A phenylalanine on a loop of the target offered an aromatic surface to the binder's first helix, with further nonpolar and charged side chains nearby. The target was a molybdate transport system ATP-binding protein from Alphaproteobacteria, possibly a single domain of it, and the binder was a 64-residue minibinder with three helices.

Target sequence: MSGGRAMIEVDIVKRQGGFTLDVAFAAPAAGILGLVGPSGAGKSTLVACLAGHDRPDTGRIAVRGRPLFDHRRNTHVRPAERGIGVVFQDGLLFPHLSVRANLRYGARPGDPAFEARVVDILDLGPLLGRRPGGLSGGERQRVALGRAVLARPALLLLDEPLSGLDEARRAEAMRLIERLRDEAQTPMVFISHAAEEIRRLADRVLTLRAGRICADQSSAGPVDAGGLRLSPKPVCGRTRPKTAPGARTRAGSGPRTGSGTDAATGHRRPSSAPGACVGETAPWT

Starting binder: MKNDKLSERLLKYRVSELIRVNGSDPEEVEEKVFELVKNSPAFSHLSAEDLTRKIREYVREFMR

Here is the predicted structure of the unmutated complex.
Amino acid sequence: MSGGRAMIEVDIVKRQGGFTLDVAFAAPAAGILGLVGPSGAGKSTLVACLAGHDRPDTGRIAVRGRPLFDHRRNTHVRPAERGIGVVFQDGLLFPHLSVRANLRYGARPGDPAFEARVVDILDLGPLLGRRPGGLSGGERQRVALGRAVLARPALLLLDEPLSGLDEARRAEAMRLIERLRDEAQTPMVFISHAAEEIRRLADRVLTLRAGRICADQSSAGPVDAGGLRLSPKPVCGRTRPKTAPGARTRAGSGPRTGSGTDAATGHRRPSSAPGACVGETAPWT
Amino acid sequence: MKNDKLSERLLKYRVSELIRVNGSDPEEVEEKVFELVKNSPAFSHLSAEDLTRKIREYVREFMR
């Protein structure tokens, strides 16, 4: 359909042990969408459902007009076919490949201008001929981020990407993410429990609590003190009506996703193993 | 269930990434994932055999 903006559209229910994720929103597939909430709020479960690592019980997911999940149409696109990239702070690189080769691993071919732009944004030029073993953790993270962006994902998920960084490295990473937002135009979802990071980076913030979106704040106005935004317009995230399909609510659990059940989608299932929704970012540094 | 859950999340994302990049050869995907993650402290509590088994499980799951 022409005339519409490319969107991230989510309206799902996923039960997982004593936890129920029940969220609905639509956001532009552009800039940075923030997703904030305490440990156990369901952020990891939502990310797993977006990536296809976990299967919602009911509902639908579409990104940039492409359906990724739709239980009524029996659609569940395999994770590798979703075009969704994920970045953690881990900075893992192939040790036997140069920085240049790491950046190009899985990159879409045929766009040297975009590659040059990403290299410039991330200040990678001096590193291109080096091997990962000689890089600092911050340099490795920049290369890993560049590799993810050069794959040209339809959506890039930044999963607690600043966790475990000291203040100086956190500030540096935030500046790089801002430049990627502005200059490389890769749509991003930034997932964090830290409201200050979200406030600086995100164009719009969804607050998740106990498996539901409880606030939806645009960055178009002044930055709020982190409270719920009560505007004359309705909350922009398509928060589900109180009466969700399936009519069940569950408490938060982490996304332990070893799989959505492959073919057993029918109706959502009331029980799933509780994942640790603990906001443990990788302790691997 | 502490670090194990976080490690499993990370591994799933790396498997998905490398399936996308390396295509339809599950053995190649398994080898590349192992190469990428084997030196990560996140998996230092697993033997190479256990790590390989987890990778293989996720590759099968995500390829169908």

All structures and binding outcomes here were computational estimates, and none was measured. Each variant was made from, and compared with, the best design so far, called the parent. Edits always refer to binder residues.

## Arg9 and Lys12 to Gln

Changing Arg9 and Lys12 to Gln brought a large predicted loss in complex formation. In the parent's first helix, Arg9 lay against target Ser44 and formed a salt bridge with Asp159, while Lys12 rested on target His53. Glutamine is shorter and uncharged, so losing the salt bridge may have mattered. The variant could not be placed reliably on the target, and neither edit was tested alone.

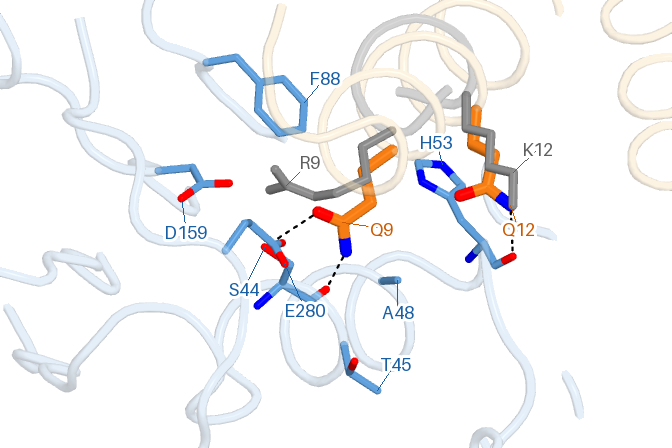
Arg9 and Lys12 to Gln near target Ser44, His53 and Asp159, with old side chains in gray, new ones in orange and target residues in blue. The close-ups each come from a single predicted structure, whose polar contacts are dashed; only those that persist from model to model count as bonds in the text.

## Arg20 to Glu, Arg64 to Gln

The variant with Arg20 to Glu and Arg64 to Gln was classed as strongly affinity-lowering in the prediction. Arg20, in helix 1, had leaned on target Ala80, and the terminal Arg64 had only grazed target Arg78. No trustworthy pose emerged, and these modest contacts did not explain so large a drop.

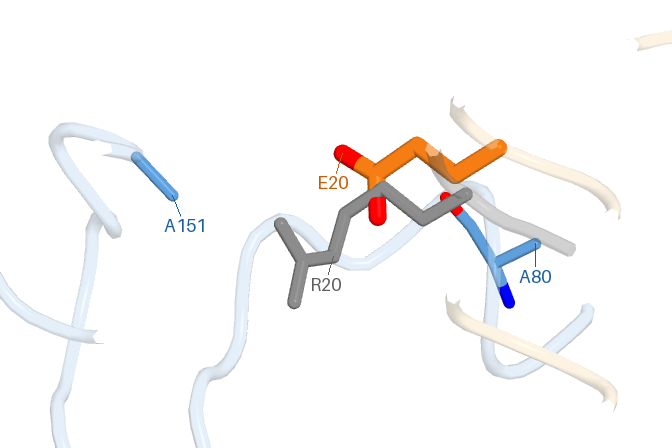
Arg20 to Glu beside target Ala80 and Ala151.

## Glu35 to Leu, Ala42 to Arg

With Glu35 to Leu and Ala42 to Arg, the modelled interface became stronger. Glu35, in helix 2, had lain against target His96, whereas the leucine just brushed Pro95. Loop residue Ala42 had lacked a steady partner, but arginine reached target Asp90 to form a salt bridge. Elsewhere, binder Leu6 gained contact with target Phe88, and Leu18 left Phe94.

The new charge pair could have helped, as could removing a carboxylate from beside a nonpolar loop. Both edits were carried forward.

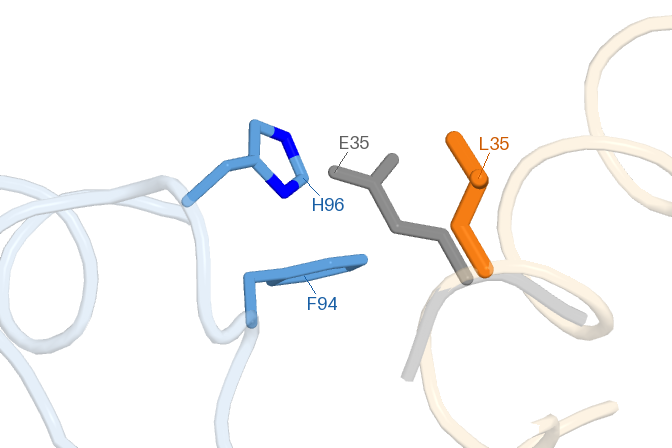
Glu35 to Leu beside target Phe94 and His96.

## Leu6 to Phe

After Leu6 to Phe, predicted binding moved neither up nor down to any clear degree. Both side chains sat against target Phe88 from helix 1, suggesting that an aromatic ring added little to what leucine already supplied. Leu6 stayed.

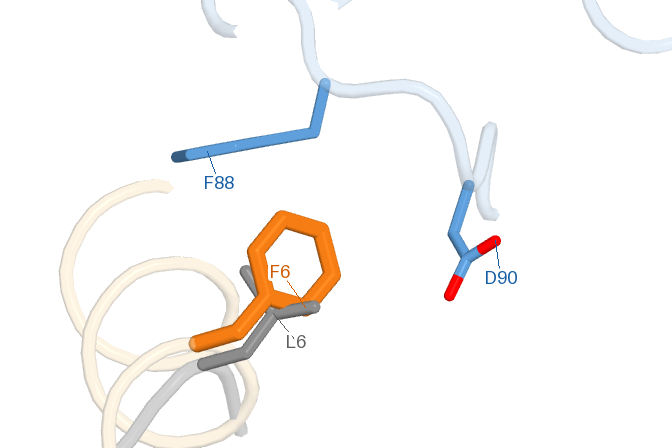
Leu6 to Phe near target Phe88 and Asp90.

## Asn22 to Tyr

Asn22 to Tyr produced a computed gain in complex formation. Asn22, in helix 1, had hydrogen-bonded to target Tyr105, which the new tyrosine hardly reached. However, binder Arg14 and Glu17 both gained hydrogen bonds to Tyr105, and Glu17 also settled against it. The benefit therefore seemed indirect, arising from how the rest of the helix met that tyrosine. This variant became the parent.

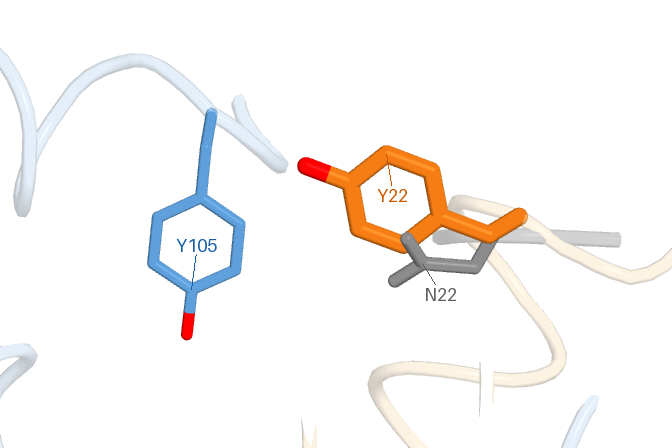
Asn22 to Tyr beside target Tyr105.

## Leu35 to Phe

Leu35 to Phe was predicted to lower affinity sharply. In this parent, Leu35 rested on target His96. Phenylalanine did too, but the binder shifted. Binder Arg14 and Glu17 lost their hydrogen bonds to target Tyr105, and Tyr13 left Gly85. Binder Lys12 gained a salt bridge to Asp54 and Tyr22 engaged Tyr105, apparently without compensating. The ring was probably too bulky for the parent's arrangement.

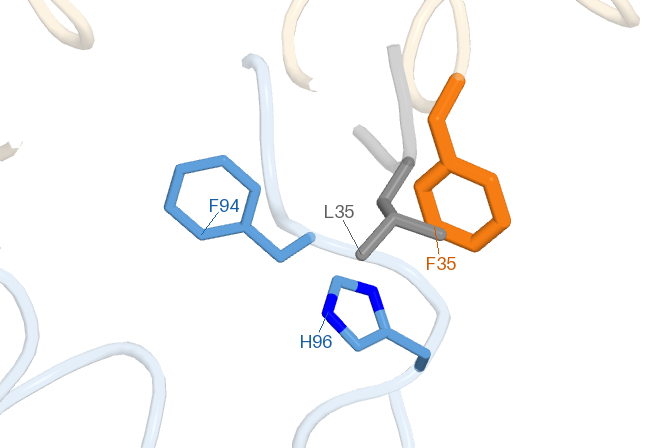
Leu35 to Phe beside target Phe94 and His96.

## Glu61 to Asp, Phe62 to Lys

Under Glu61 to Asp and Phe62 to Lys, the predicted interface became much weaker. In helix 3, Glu61 had only skimmed target His53, while Phe62 nestled against His53 and Pro79. The variant had no dependable pose. Trading a ring for a flexible, charged chain was the likelier cause, although the pairing left this unproven.

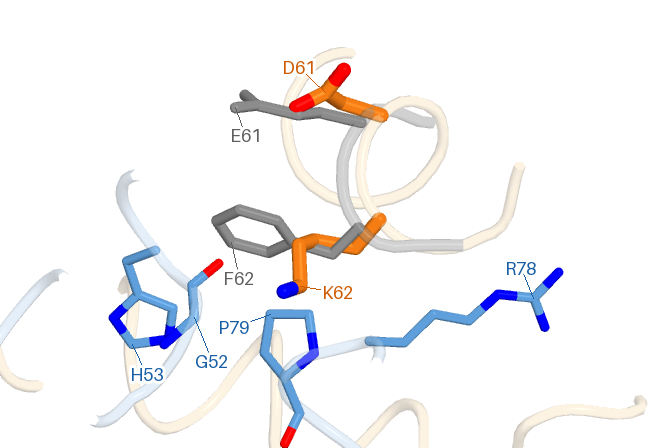
Glu61 to Asp and Phe62 to Lys, overlaid on the parent's pose near target His53, Arg78 and Pro79.

## Arg9 to His, Lys12 to Glu

With Arg9 to His and Lys12 to Glu, modelled binding fell steeply. Arg9 had touched target Ser44 and Phe88 and paired with Asp159, and Lys12 had lain on His53. Histidine is shorter than arginine and mostly neutral, and Glu12 would bring negative charge near target Asp54. Either might have hurt, but the binder's placement was too uncertain to tell.

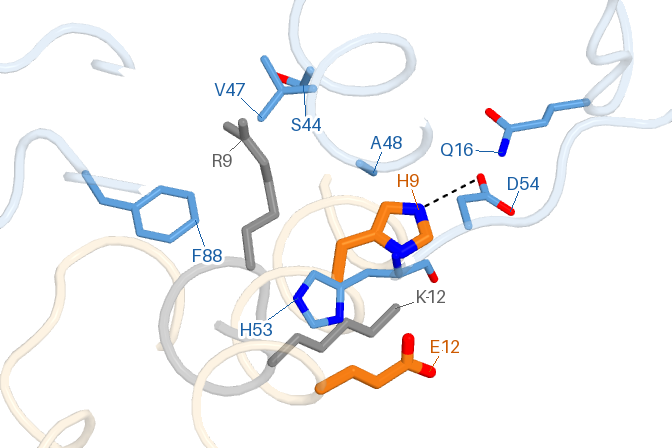
Arg9 to His and Lys12 to Glu near target Ser44, His53, Asp54 and Phe88.

## Val21 to Met

Val21 to Met caused a large predicted loss in complex formation. Both residues contacted target Tyr105 from helix 1. Farther along that helix, though, Leu10 lost target Leu92, Tyr13 lost Gly85, and Arg14 lost its hydrogen bond to Tyr105. The longer side chain may have disturbed the seating of the whole helix.

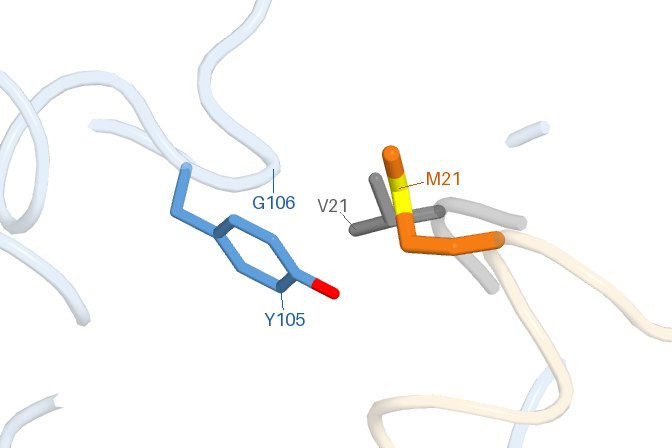
Val21 to Met beside target Tyr105 and Gly106.

## Leu36 to Phe

The model marked Leu36 to Phe as strongly affinity-lowering. From helix 2, either side chain met target Leu92, Leu93 and Phe94, but the surrounding contacts changed. Binder Leu10 lost target Asp90, Tyr13 lost Gly85, and Arg14 lost its bond to Tyr105. In exchange, binder Lys12 paired with Asp54, Ser16 leaned on His53, and Tyr22 bonded to Tyr105. The resemblance to Leu35 to Phe suggested that extra bulk on helix 2 unsettled helix 1.

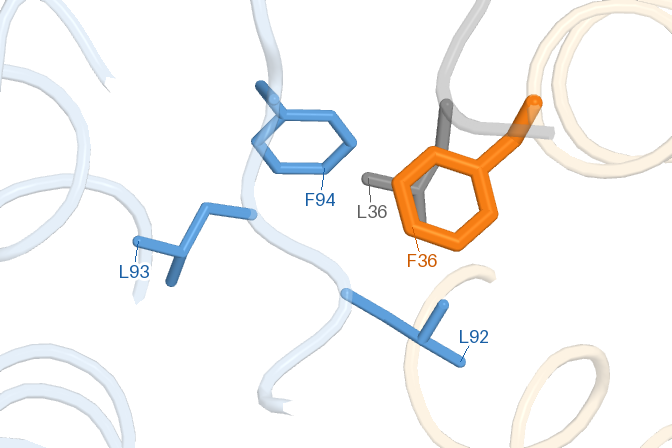
Leu36 to Phe beside target Leu92, Leu93 and Phe94.

## Arg9 to Ile, Glu17 to Arg

Under Arg9 to Ile and Glu17 to Arg, the computed interface weakened greatly. In the parent, Arg9 formed a salt bridge with target Asp159, while Glu17 formed one with Arg147 and also engaged Tyr105. Isoleucine cannot pair with a charge, and Arg17 would face another arginine. Both were plausible causes, with no reliable pose to distinguish them.

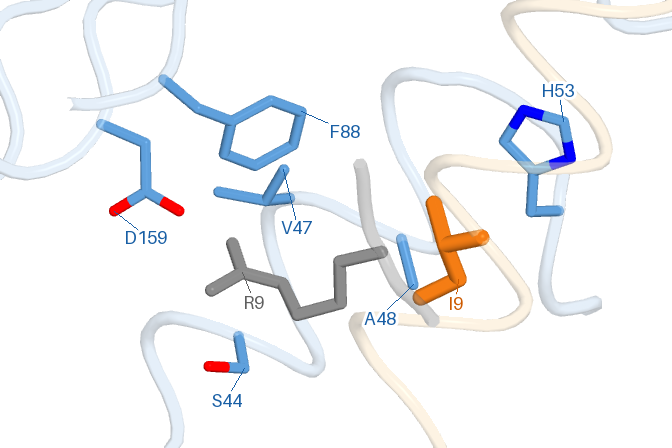
Arg9 to Ile near target Ser44, Phe88 and Asp159.

## Glu17 to Thr, Ser40 to Val

After Glu17 to Thr and Ser40 to Val, predicted binding dropped far below the parent's. Loop residue Ser40 had made only glancing contact with target Leu92. Threonine, short and neutral, probably could not reproduce the reach of Glu17 toward target Tyr105 and Arg147. The pose was again unresolved, and a cost from Val40 could not be excluded.

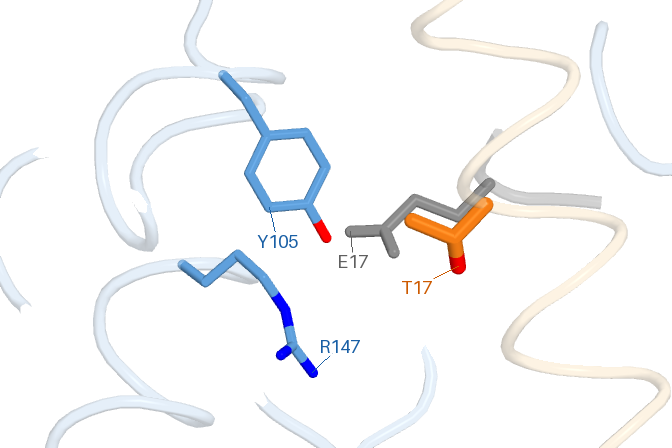
Glu17 to Thr, overlaid on the parent's pose near target Tyr105 and Arg147.

## Leu10 to Ile, Leu18 to Met

Leu10 to Ile with Leu18 to Met gave a predicted gain in complex formation. Within helix 1, Ile10 kept target Phe88 and Asp90 but released Leu92. Met18 lay against target Phe94 and Tyr105, as the leucine had. Binder Arg14 exchanged its hydrogen bonds to Tyr105 and the Leu92 backbone for a salt bridge with Asp90, and Glu17 lost its salt bridge with Arg147.

Reshaping these nonpolar side chains may have let Arg14 find a better partner, though neither edit could be credited alone. Both were carried forward.

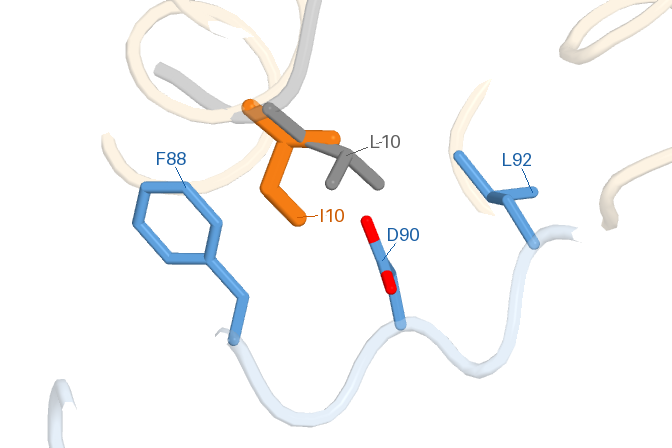
Leu10 to Ile near target Phe88, Asp90 and Leu92.

## Glu61 to Lys

Glu61 to Lys was predicted to be roughly affinity-preserving. Both side chains only skimmed target His53 from helix 3. Tolerance of a charge reversal here supported the inference that Phe62 had mattered more in the earlier pair. Glu61 stayed.

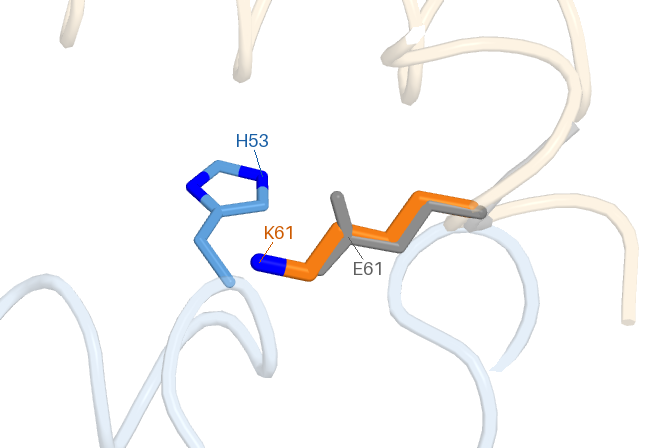
Glu61 to Lys beside target His53.

## The resulting design

The best design combined Leu10 to Ile, Leu18 to Met, Asn22 to Tyr, Glu35 to Leu and Ala42 to Arg. It had a confidently modelled interface and was predicted to bind far better than the start.

Final binder: MKNDKLSERILKYRVSEMIRVYGSDPEEVEEKVFLLVKNSPRFSHLSAEDLTRKIREYVREFMR

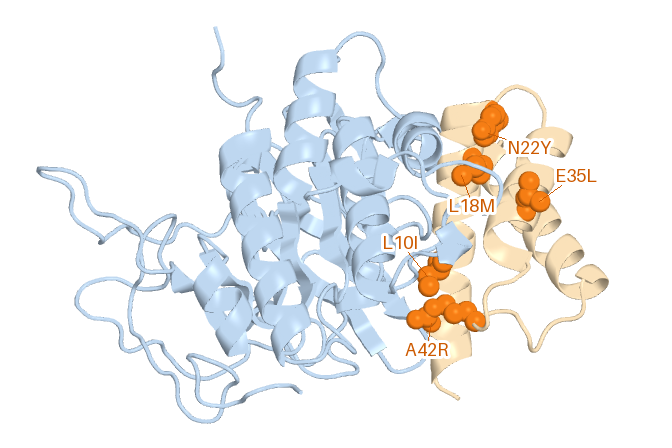
The final complex, with the target in pale blue, the binder in pale orange and side chains that differ from the start as orange spheres.

## What the target wanted

The predictions favored helix 1 as the main contact surface, with binder Leu6, Ile10 and Tyr13 around target Phe88. Near target Tyr105, they favored Met18, a compact Val21 and a hydrogen-bonding Glu17, with Tyr22 apparently helping indirectly. Helix 2 did best with leucines at 35 and 36 against the target loop from Leu92 to His96, and helix 3 supplied an aromatic Phe62 against His53 and Pro79.

The favored salt bridges joined binder Arg9 to target Asp159 and Arg14 to Asp90. Those made earlier by binder Glu17 and Arg42 were absent from the final interface, while positions 6 and 61 tolerated the substitutions tried alone.

Above all, the predictions argued against enlarging binder positions 21, 35 and 36. They also discouraged replacing Arg9, Lys12, Glu17, Arg20 or Phe62, although that evidence came only from paired edits.